# Side-chain preferences of an antibody Fv against an LprI-domain protein

The surface covered by the antibody Fv was partly helix and partly loop, with nonpolar side chains lying among polar and charged ones. It belonged to a lysozyme inhibitor LprI N-terminal domain-containing protein from Alcaligenaceae. Nothing was tested at the bench: all structures and all effects on binding were computed.

Target sequence: MTPRHRAILAPCLLLLAACGGEDPAPRQARSIADLERQGELPVLDRSEDLGGPDADGNGVRDDIDAWIARQGGAPARQDALRQLARSFRDALLARGDSVAAQEAAWRTTRGVSCVMARSGSSTEGADAVADMRKMSANTQARVLAYLDYSAALDGAILSLPAGDGCDE

Starting Fv: VH: QVQLVQSGAEVKKPGASVKVSCKASGYTFTHININWVRQAPRQGLEWMGMINPNSGNTRYAQKFKDRVTMTRDTSTSTVYMELSSLRSEDTAVYYCARSEFILFNIILLYWGQGTLVTVSS VL: DIVMTQTPLSLSVTPGQPASISCRSSESLLSFFGENLLYWYLHKPGQPPQLLIYLVSDRFSGVPDRFSGSGSGTDFTLKISRVEAEDVGVYYCMQGVKFPWTFGGGTKVEIK

Predicted complex (target, then binder):
């Protein structure tokens, strides 16, 4: 396997349910602000700080952490969602740093596996991952940071996680 | 009614510089990045770079980084693109284009009318 | 830089007939977001470029359904099921996955 195939597989696995779905309704361009006004997303942090506010130092942006708490469900699933959220924040903060980007990518493959393992169905897990991406990439600066992160992974070898990927 | 209105056409000699302006209206100027794209008469479209109007931070395509400077003036809601050491192959229509977010990606949705820059002896 | 190769360079189409434009990238356009960051623009004479398709296959608001996009990875296609006079112009694909963002060389569509 080439490093590109492993890296592609990891992002592709993250997005299979989000990517592979055919939407029956006409597609409309909607901004993140439109989704917030429509109640499909919470009102999100728009500060210039890529990582955003993290008052309790748990590595999860406060607005995303509040969203996780409101999802309810088993404590183990909420922990999986926080693990994934931390990995997305790590990716933003890594940007073009190749070493940090590879560490964040490894944590992301683990986080996705953990959310999938702790969700009641593959649809439920994939929807949660997709929602997390929407909230994490909610500003132009954050989207651009993710693009730099992806470019920094070019040529990297990413291993699939052993077991379910959960940190506990 | 987002609008981007660019400065008028310019004729320059090789080795000179040109500075094209792009005045934005109809939105909060500092919240959205502005890109510059050019189209030569027989060439495709070419992305040159972008500027964050709030911070002034820029990102340039490597091809132009030694010759292009992008700046902004927040008091007039205007961005500028300056291209130095002009060559005949720099003859093109220069566009400013505002970013837009659609589902985690950035598209170039609102464009200025274009500014023809002609470089001739 | 990601090289975007369009074919054909030009099309001369009888009104009402289909057209197909190919775009091939030198690298995969699949992003961290799991989307292929591939866009189609139309540059009509005397106008700035306009967005037709984003994310390979999603039509932008107001774009007629005779336009469709498909593909993945490195191979993408724009189809016009019935070419009309208003479709004249130069069509460009663009990748948004890696800086610098790059366009294809363009495909000029004309009416016979």
């Amino acid at each position: 396997m080439t490093p590109r195939h492993r890296a592609i597989l990891a992002p592709c696995l993250l997005l299979l349910a989000a990517c592979g779905g055919e939407d029956p309704a006409p597609r409309q361009a909607r901004s993140i602000a439109d989704l917030e006004r429509q109640g499909e997303l919470p009102v999100l942090d728009r500060s210039e700080d890529l990582g955003g506010p993290d008052a309790d130092g748990n590595g999860v942006r406060d607005d995303i952490d509040a969203w996780i708490a409101r999802q309810g469900g088993a404590p183990a699933r909420q922990d999986a969602l926080r693990q994934l959220a931390r990995s997305f924040r790590d990716a933003l903060l890594a940007r073009g740093d190749s070493v940090a980007a590879q560490e964040a990518a490894w944590r992301t493959t683990r986080g996705v596996s953990c959310v999938m393992a702790r969700s009641g169905s593959s649809t439920e897990g994939a929807d949660a991952v997709a929602d997390m991406r929407k909230m994490s990439a909610n500003t132009q600066a954050r989207v651009l940071a993710y693009l730099d992160y992806s470019a920094a992974l070019d040529g990297a070898i990413l291993s699939l996680p052993a077991g379910d990927g959960c940190d506990e | 009614q987002v609008q981007l209105v660019q400065s008028g056409a310019e004729v320059k000699k090789p080795g000179a510089s040109v500075k094209v302006s792009c005045k934005a209206s109809g939105y909060t100027f500092t919240h959205i990045n502005i890109n510059w794209v050019r189209q030569a008469p027989r060439q495709g479209l070419e992305w040159m770079g972008m500027i964050n109007p709030n911070s002034g931070n820029t990102r340039y395509a490597q091809k132009f980084k030694d010759r292009v400077t992008m700046t902004r003036d927040t008091s007039t809601s205007t961005v500028y693109m300056e291209l130095s050491s002009l060559r005949s192959e720099d003859t093109a229509v220069y566009y400013c284009a505002r970013s837009e977010f659609i589902l985690f990606n950035i598209i170039l949705l609102y464009w200025g009318q274009g500014t023809l820059v002609t470089v001739s002896s | 830089d990601i090289v975007m190769t369009q074919t054909p360079l030009s099309l001369s189409v009888t009104p009402g007939q289909p057209a197909s434009i190919s775009c091939r990238s030198s690298e995969s356009l699949l992003s961290f977001f799991g989307e292929n960051l591939l866009y189609w623009y139309l540059h009509k004479p005397g106008q700035p470029p306009q967005l037709l398709i984003y994310l390979v296959s999603d039509r932008f608001s107001g774009v007629p359904d005779r336009f469709s996009g498909s593909g993945s990875g490195t191979d993408f296609t724009l189809k016009i099921s019935r070419v009309e006079a208003e479709d004249v112009g130069v069509y460009y694909c663009m990748q948004g996955v890696k800086f610098p963002w790059t366009f294809g060389g363009g495909t000029k569509v004309e009416i016979k």

Residues are numbered sequentially along each chain, not by an antibody scheme. Binder residues carry the prefix VH or VL, and the rest are the target's. Each candidate was made from, and compared with, the incumbent, the best design up to that point.

## 1. VL S61→N and VL G96→V

VL S61, in CDR-L2, grazed Q28, and VL G96, in CDR-L3, grazed L147. Swapping both left predicted binding about the same, and the starting design remained the incumbent. The asparagine packed against Q28, while the valine still only brushed L147. Both positions apparently had room for a larger residue, with little to gain from it.

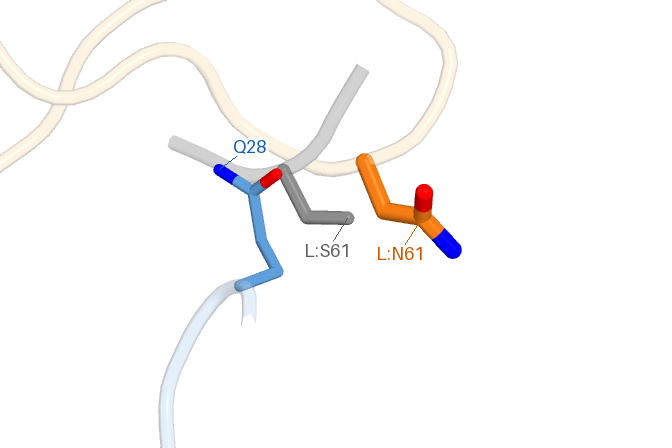
VL S61→N beside Q28, with the old side chain in gray, the new one in orange and the target in blue. The close-ups each come from a single predicted structure, whose polar contacts are dashed; the description keeps to bonds found in a majority of the models.

## 2. VH N105→D, VL F32→Y and VL V97→W

VL F32, in CDR-L1, lay against F88, T108, Y146 and Y149. VH N105, in CDR-H3, had no lasting partner, and VL V97, in CDR-L3, scarcely reached L147. The candidate was predicted to bind worse and was set aside. It could not be placed reliably on the target, so the added charge, hydroxyl and bulk all remained possible causes.

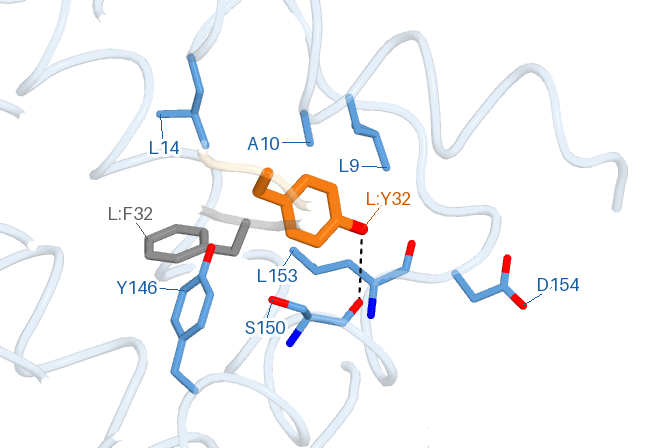
VL F32→Y, shown with target residues including Y146, S150, L153 and D154.

## 3. VH R59→N

In CDR-H2, VH R59 formed a salt bridge with D148. The swap was expected to reduce affinity, and the arginine stayed. No dependable binding geometry emerged, but a short, neutral asparagine cannot form that ion pair, whose loss was the likely cause.

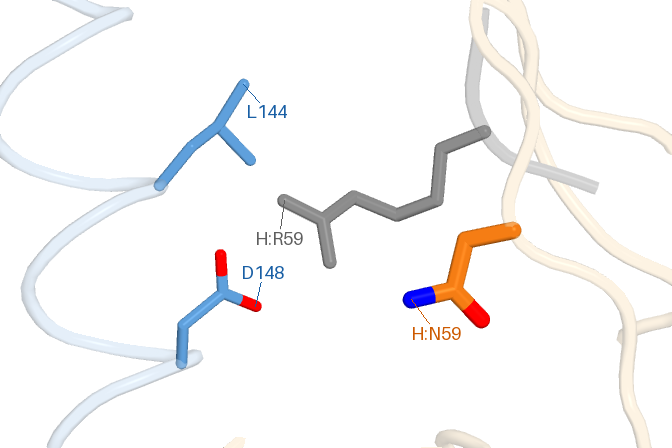
VH R59→N, shown with target L144 and D148.

## 4. VH S99→R and VL Y54→T

VH S99, in CDR-H3, hydrogen-bonded to Q140, while the framework residue VL Y54 lightly touched Q28 and A29. The modelled interaction became weaker, and neither swap was kept. With the arrangement of the complex uncertain, this candidate alone could not show which was responsible.

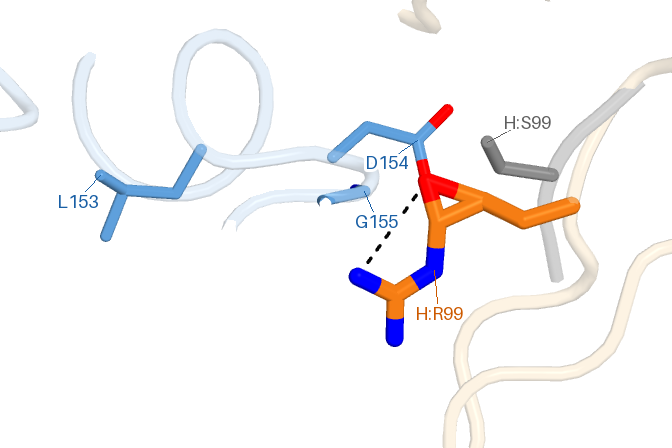
VH S99→R with target L153, D154 and G155, the old binder superimposed on the new pose.

## 5. VH S99→R

Here the serine that bonded to Q140 was replaced on its own. The result was a predicted loss, leaving the incumbent in place. The new contacts could not be trusted, but the arginine evidently needed no accompanying VL swap to do harm. Its long, charged side chain probably fitted poorly beside Q140.

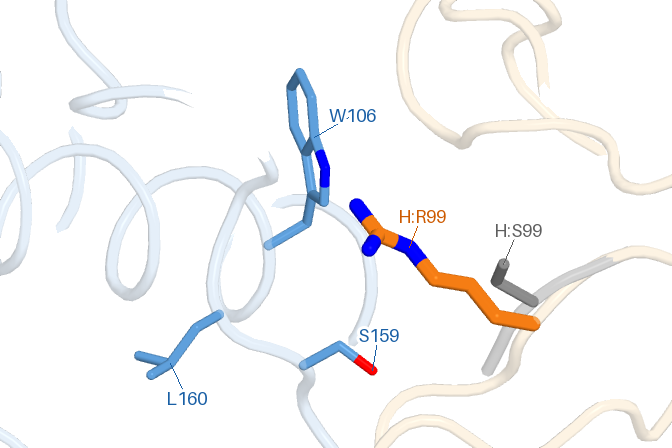
VH S99→R with target W106, S159 and L160, the old binder overlaid on the new pose.

## 6. VH F101→W, VH F104→Y and VL V97→L

Within CDR-H3, VH F101 rested on T139, Q140 and V143, and VH F104 on K134. VL V97 lay at the edge of L147. This combination was inferior by the score and was dropped. It yielded no reliable pose. Tryptophan may have been too bulky for the surface around V143, although no swap was isolated.

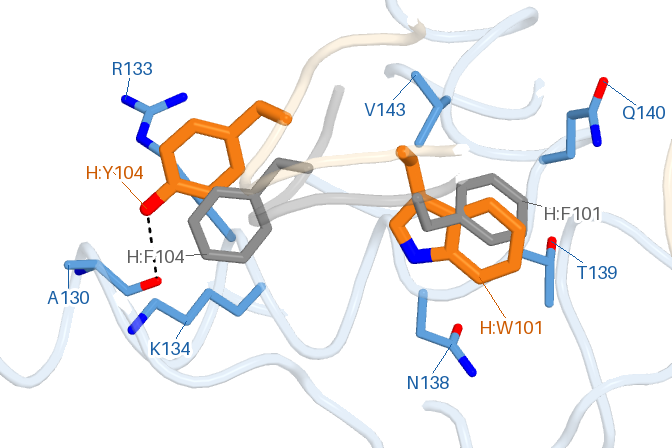
VH F101→W and VH F104→Y, with target residues including K134, T139, Q140 and V143.

## 7. VH L103→D and VL F33→V

VH L103, in CDR-H3, only skimmed R30, whereas VL F33, in CDR-L1, packed against R133, A137 and Y146. The candidate was predicted to bind far better and became the incumbent.

The aspartate hydrogen-bonded to the backbone of target S31, and the valine made glancing contact with R133, K134 and A137. The Fv also shifted, and VL E27 no longer lay close to the like-charged D154. An acid plausibly suited this arginine-rich stretch of the target better than a little-used leucine, and removing the ring may have let the Fv settle differently. The two contributions could not be separated.

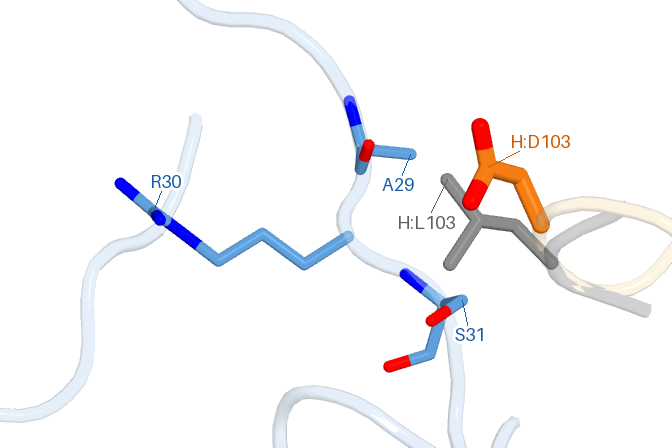
VH L103→D with target A29, R30 and S31, the old binder superimposed on the new pose.

## 8. VL F32→Q

In the new incumbent, VL F32 contacted F88, R133 and Y146 and made a backbone hydrogen bond with R133. Glutamine brought a large predicted loss and was rejected. Where this Fv would sit was unclear, but a flexible, polar amide was probably a poor substitute for a flat, nonpolar ring among aromatic neighbours.

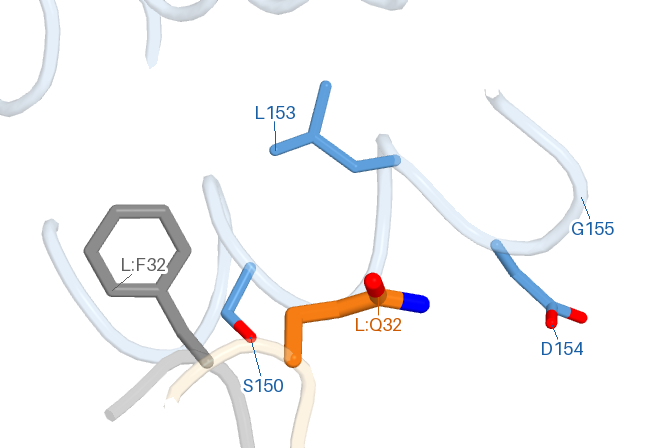
VL F32→Q with target S150, L153, D154 and G155, the old binder overlaid on the new pose.

## 9. VH I106→L

VH I106, in CDR-H3, sat against the helical residues Q140, V143 and L144. The swap was expected to enhance affinity and was carried forward. Leucine covered the same residues; elsewhere, VL D58 gained a salt bridge with R27 and VH S99 lost its hydrogen bond to Q140. These contacts did not clearly explain the result. Moving the branch point one carbon further from the backbone may have improved the fit against the helix.

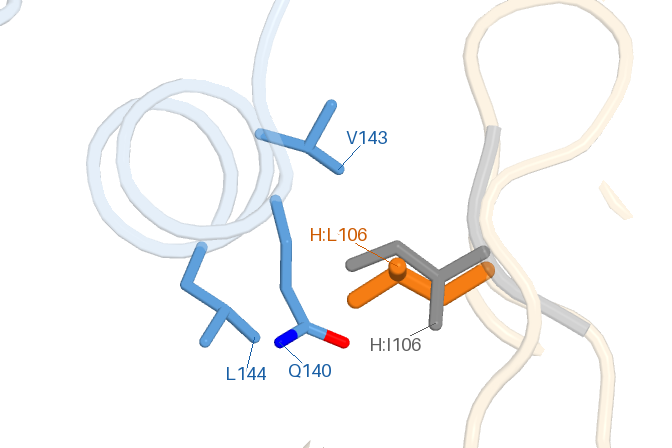
VH I106→L, shown with target Q140, V143 and L144.

## 10. VH H31→S, VH S99→L and VH F101→L

VH H31, in CDR-H1, and VH S99 were both only in marginal contact with Q140, while VH F101 lay on N138, T139 and V143. The modelled interaction grew stronger, and this candidate took over as the incumbent.

VH S31 hydrogen-bonded to E48, VH L99 packed against Q140 and made a backbone hydrogen bond with it, and VH L101 kept the ring's partners. Nearby, VH N33 gained a backbone hydrogen bond with Q140 and VH N52 a hydrogen bond to E48. VL K98 came to rest on A151, although VL F32 lost its packing on R133 and VL E35 its salt bridge with R27. Together, the swaps seemed to seat the VH loops more closely around Q140 and E48, but none could be credited alone.

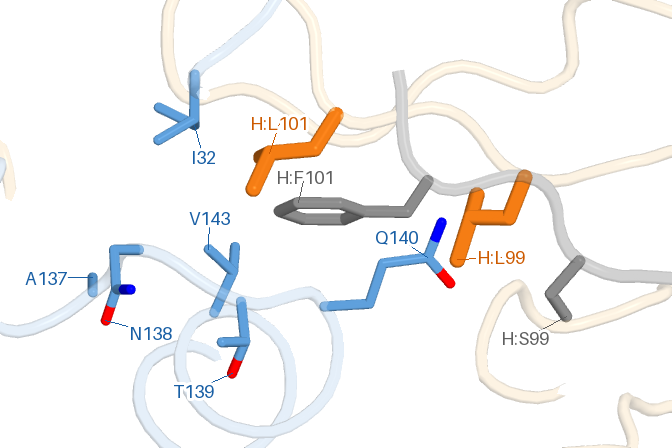
VH F101→L and VH S99→L, with target residues including N138, T139, Q140 and V143.

## 11. VH L106→W

The leucine at VH 106 covered Q140, V143 and L144. With tryptophan there, the Fv was predicted to bind far worse, so leucine was retained. No credible pose was obtained. A site that distinguished leucine from its isomer was probably too tight for an indole ring.

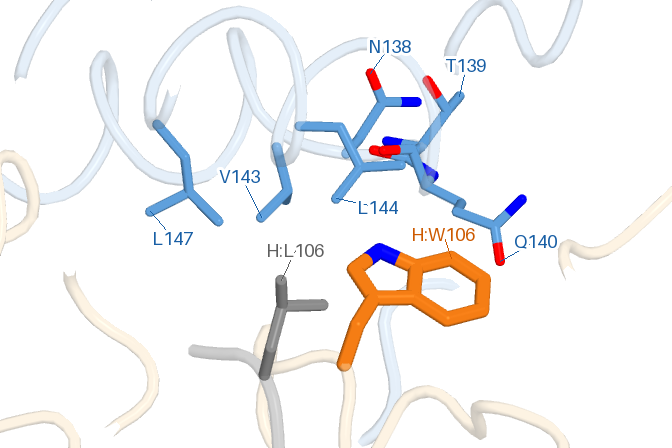
VH L106→W, with target residues including Q140, V143, L144 and L147.

## 12. VH R59→F

VH R59 was still paired with D148 when this swap was made. The candidate was markedly inferior by the score and was discarded. Its placement was unresolved. Since neither a polar nor an aromatic neutral residue had stood in for arginine, the positive charge appeared to matter.

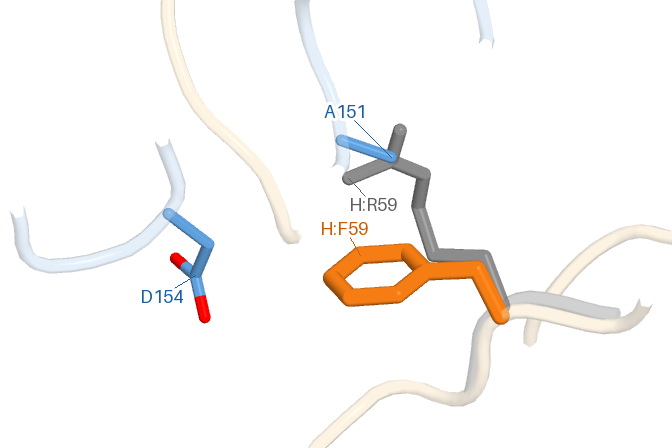
VH R59→F with target A151 and D154, the old binder superimposed on the new pose.

## 13. VH I32→N and VH F104→Y

VH I32, in CDR-H1, brushed Q140, and VH F104 nestled against target I32, L35 and K134. Expected affinity was essentially unchanged, and the incumbent stood. Both new residues kept the old partners in a shifted pose. VH D103 gained packing on A29 and a hydrogen bond to the R30 backbone, while hydrogen bonds from VH S31 to E48 and VH N33 to Q140 disappeared. These changes may have cancelled out.

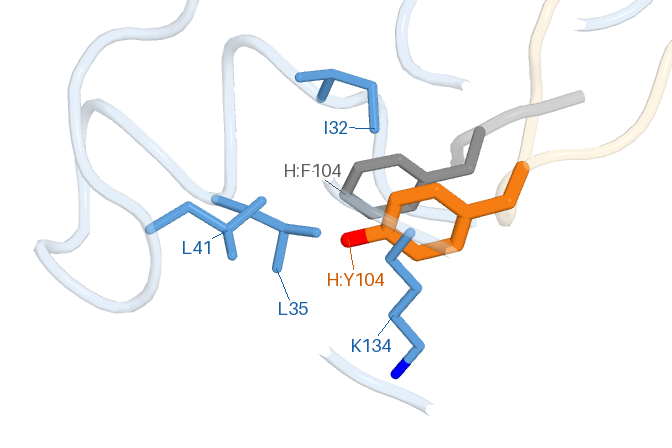
VH F104→Y, shown with target I32, L35, L41 and K134.

## 14. VL Y54→Q, VL D58→W and VL R59→H

VL Y54 and the CDR-L2 residues VL D58 and VL R59 all made only light contact with R27, and the tyrosine with A29 as well. Neither a clear gain nor a clear loss was predicted, and the swaps were not adopted. The tryptophan packed against R27, the histidine grazed it, and the glutamine grazed A29. As the pose shifted, VH I102 gained packing on R30, while VL V33 and VL K98 lost theirs on R133 and D154, respectively. This edge of the interface seemed tolerant of quite different side chains.

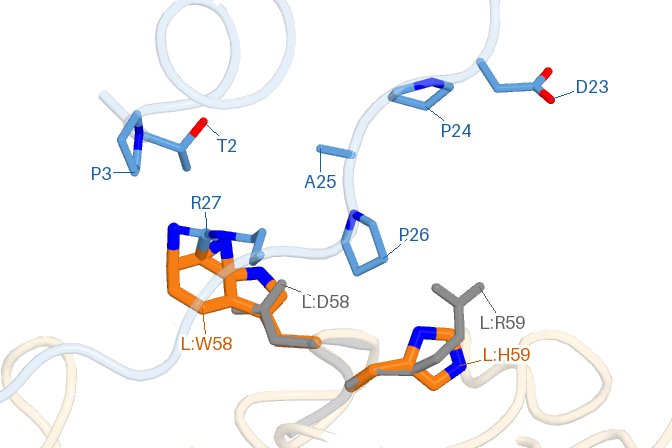
VL D58→W and VL R59→H, with target residues including P24, A25, P26 and R27.

## The resulting design and the target's preferences

Candidate 10 was the best overall and was predicted to bind far better than the start. It carried VH H31→S, VH S99→L, VH F101→L, VH L103→D, VH I106→L and VL F33→V, and its interface was modelled with confidence.

Final Fv: VH: QVQLVQSGAEVKKPGASVKVSCKASGYTFTSININWVRQAPRQGLEWMGMINPNSGNTRYAQKFKDRVTMTRDTSTSTVYMELSSLRSEDTAVYYCARLELIDFNLILLYWGQGTLVTVSS VL: DIVMTQTPLSLSVTPGQPASISCRSSESLLSFVGENLLYWYLHKPGQPPQLLIYLVSDRFSGVPDRFSGSGSGTDFTLKISRVEAEDVGVYYCMQGVKFPWTFGGGTKVEIK

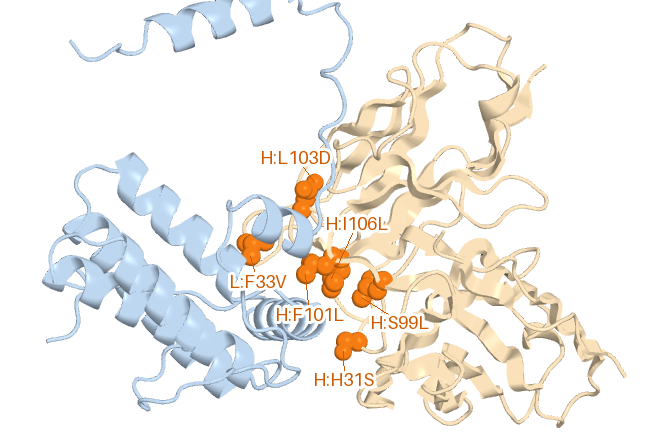
The whole final complex, with the target in pale blue, the binder in pale orange and side chains that differ from the start as orange spheres.

The predictions favored medium-sized aliphatic side chains over the stretch from N138 to L144, with leucines at VH 99, 101 and 106, although only the last was tested alone. VH M50 and VL F99 added packing on L144, the latter also on L147. Aromatic rings suited the flanks: phenylalanine at VL 32 against Y146, and phenylalanine or tyrosine at VH 104 against target I32, L35 and K134. At VL 33, valine sufficed.

Around this core, the favored design paired opposite charges: VH R59 with D148, VH D103 with R27 in the final model, and VL K98 with D154. VH S31, VH N52 and VH N54 offered hydrogen bonds to E48, as VH N33 did to Q140. VL E27 again lay near D154, a possible repulsion, and was never swapped. The predictions argued against a neutral residue at VH 59, arginine at VH 99, tryptophan at VH 106, and exchanging the ring at VL 32 for a polar amide.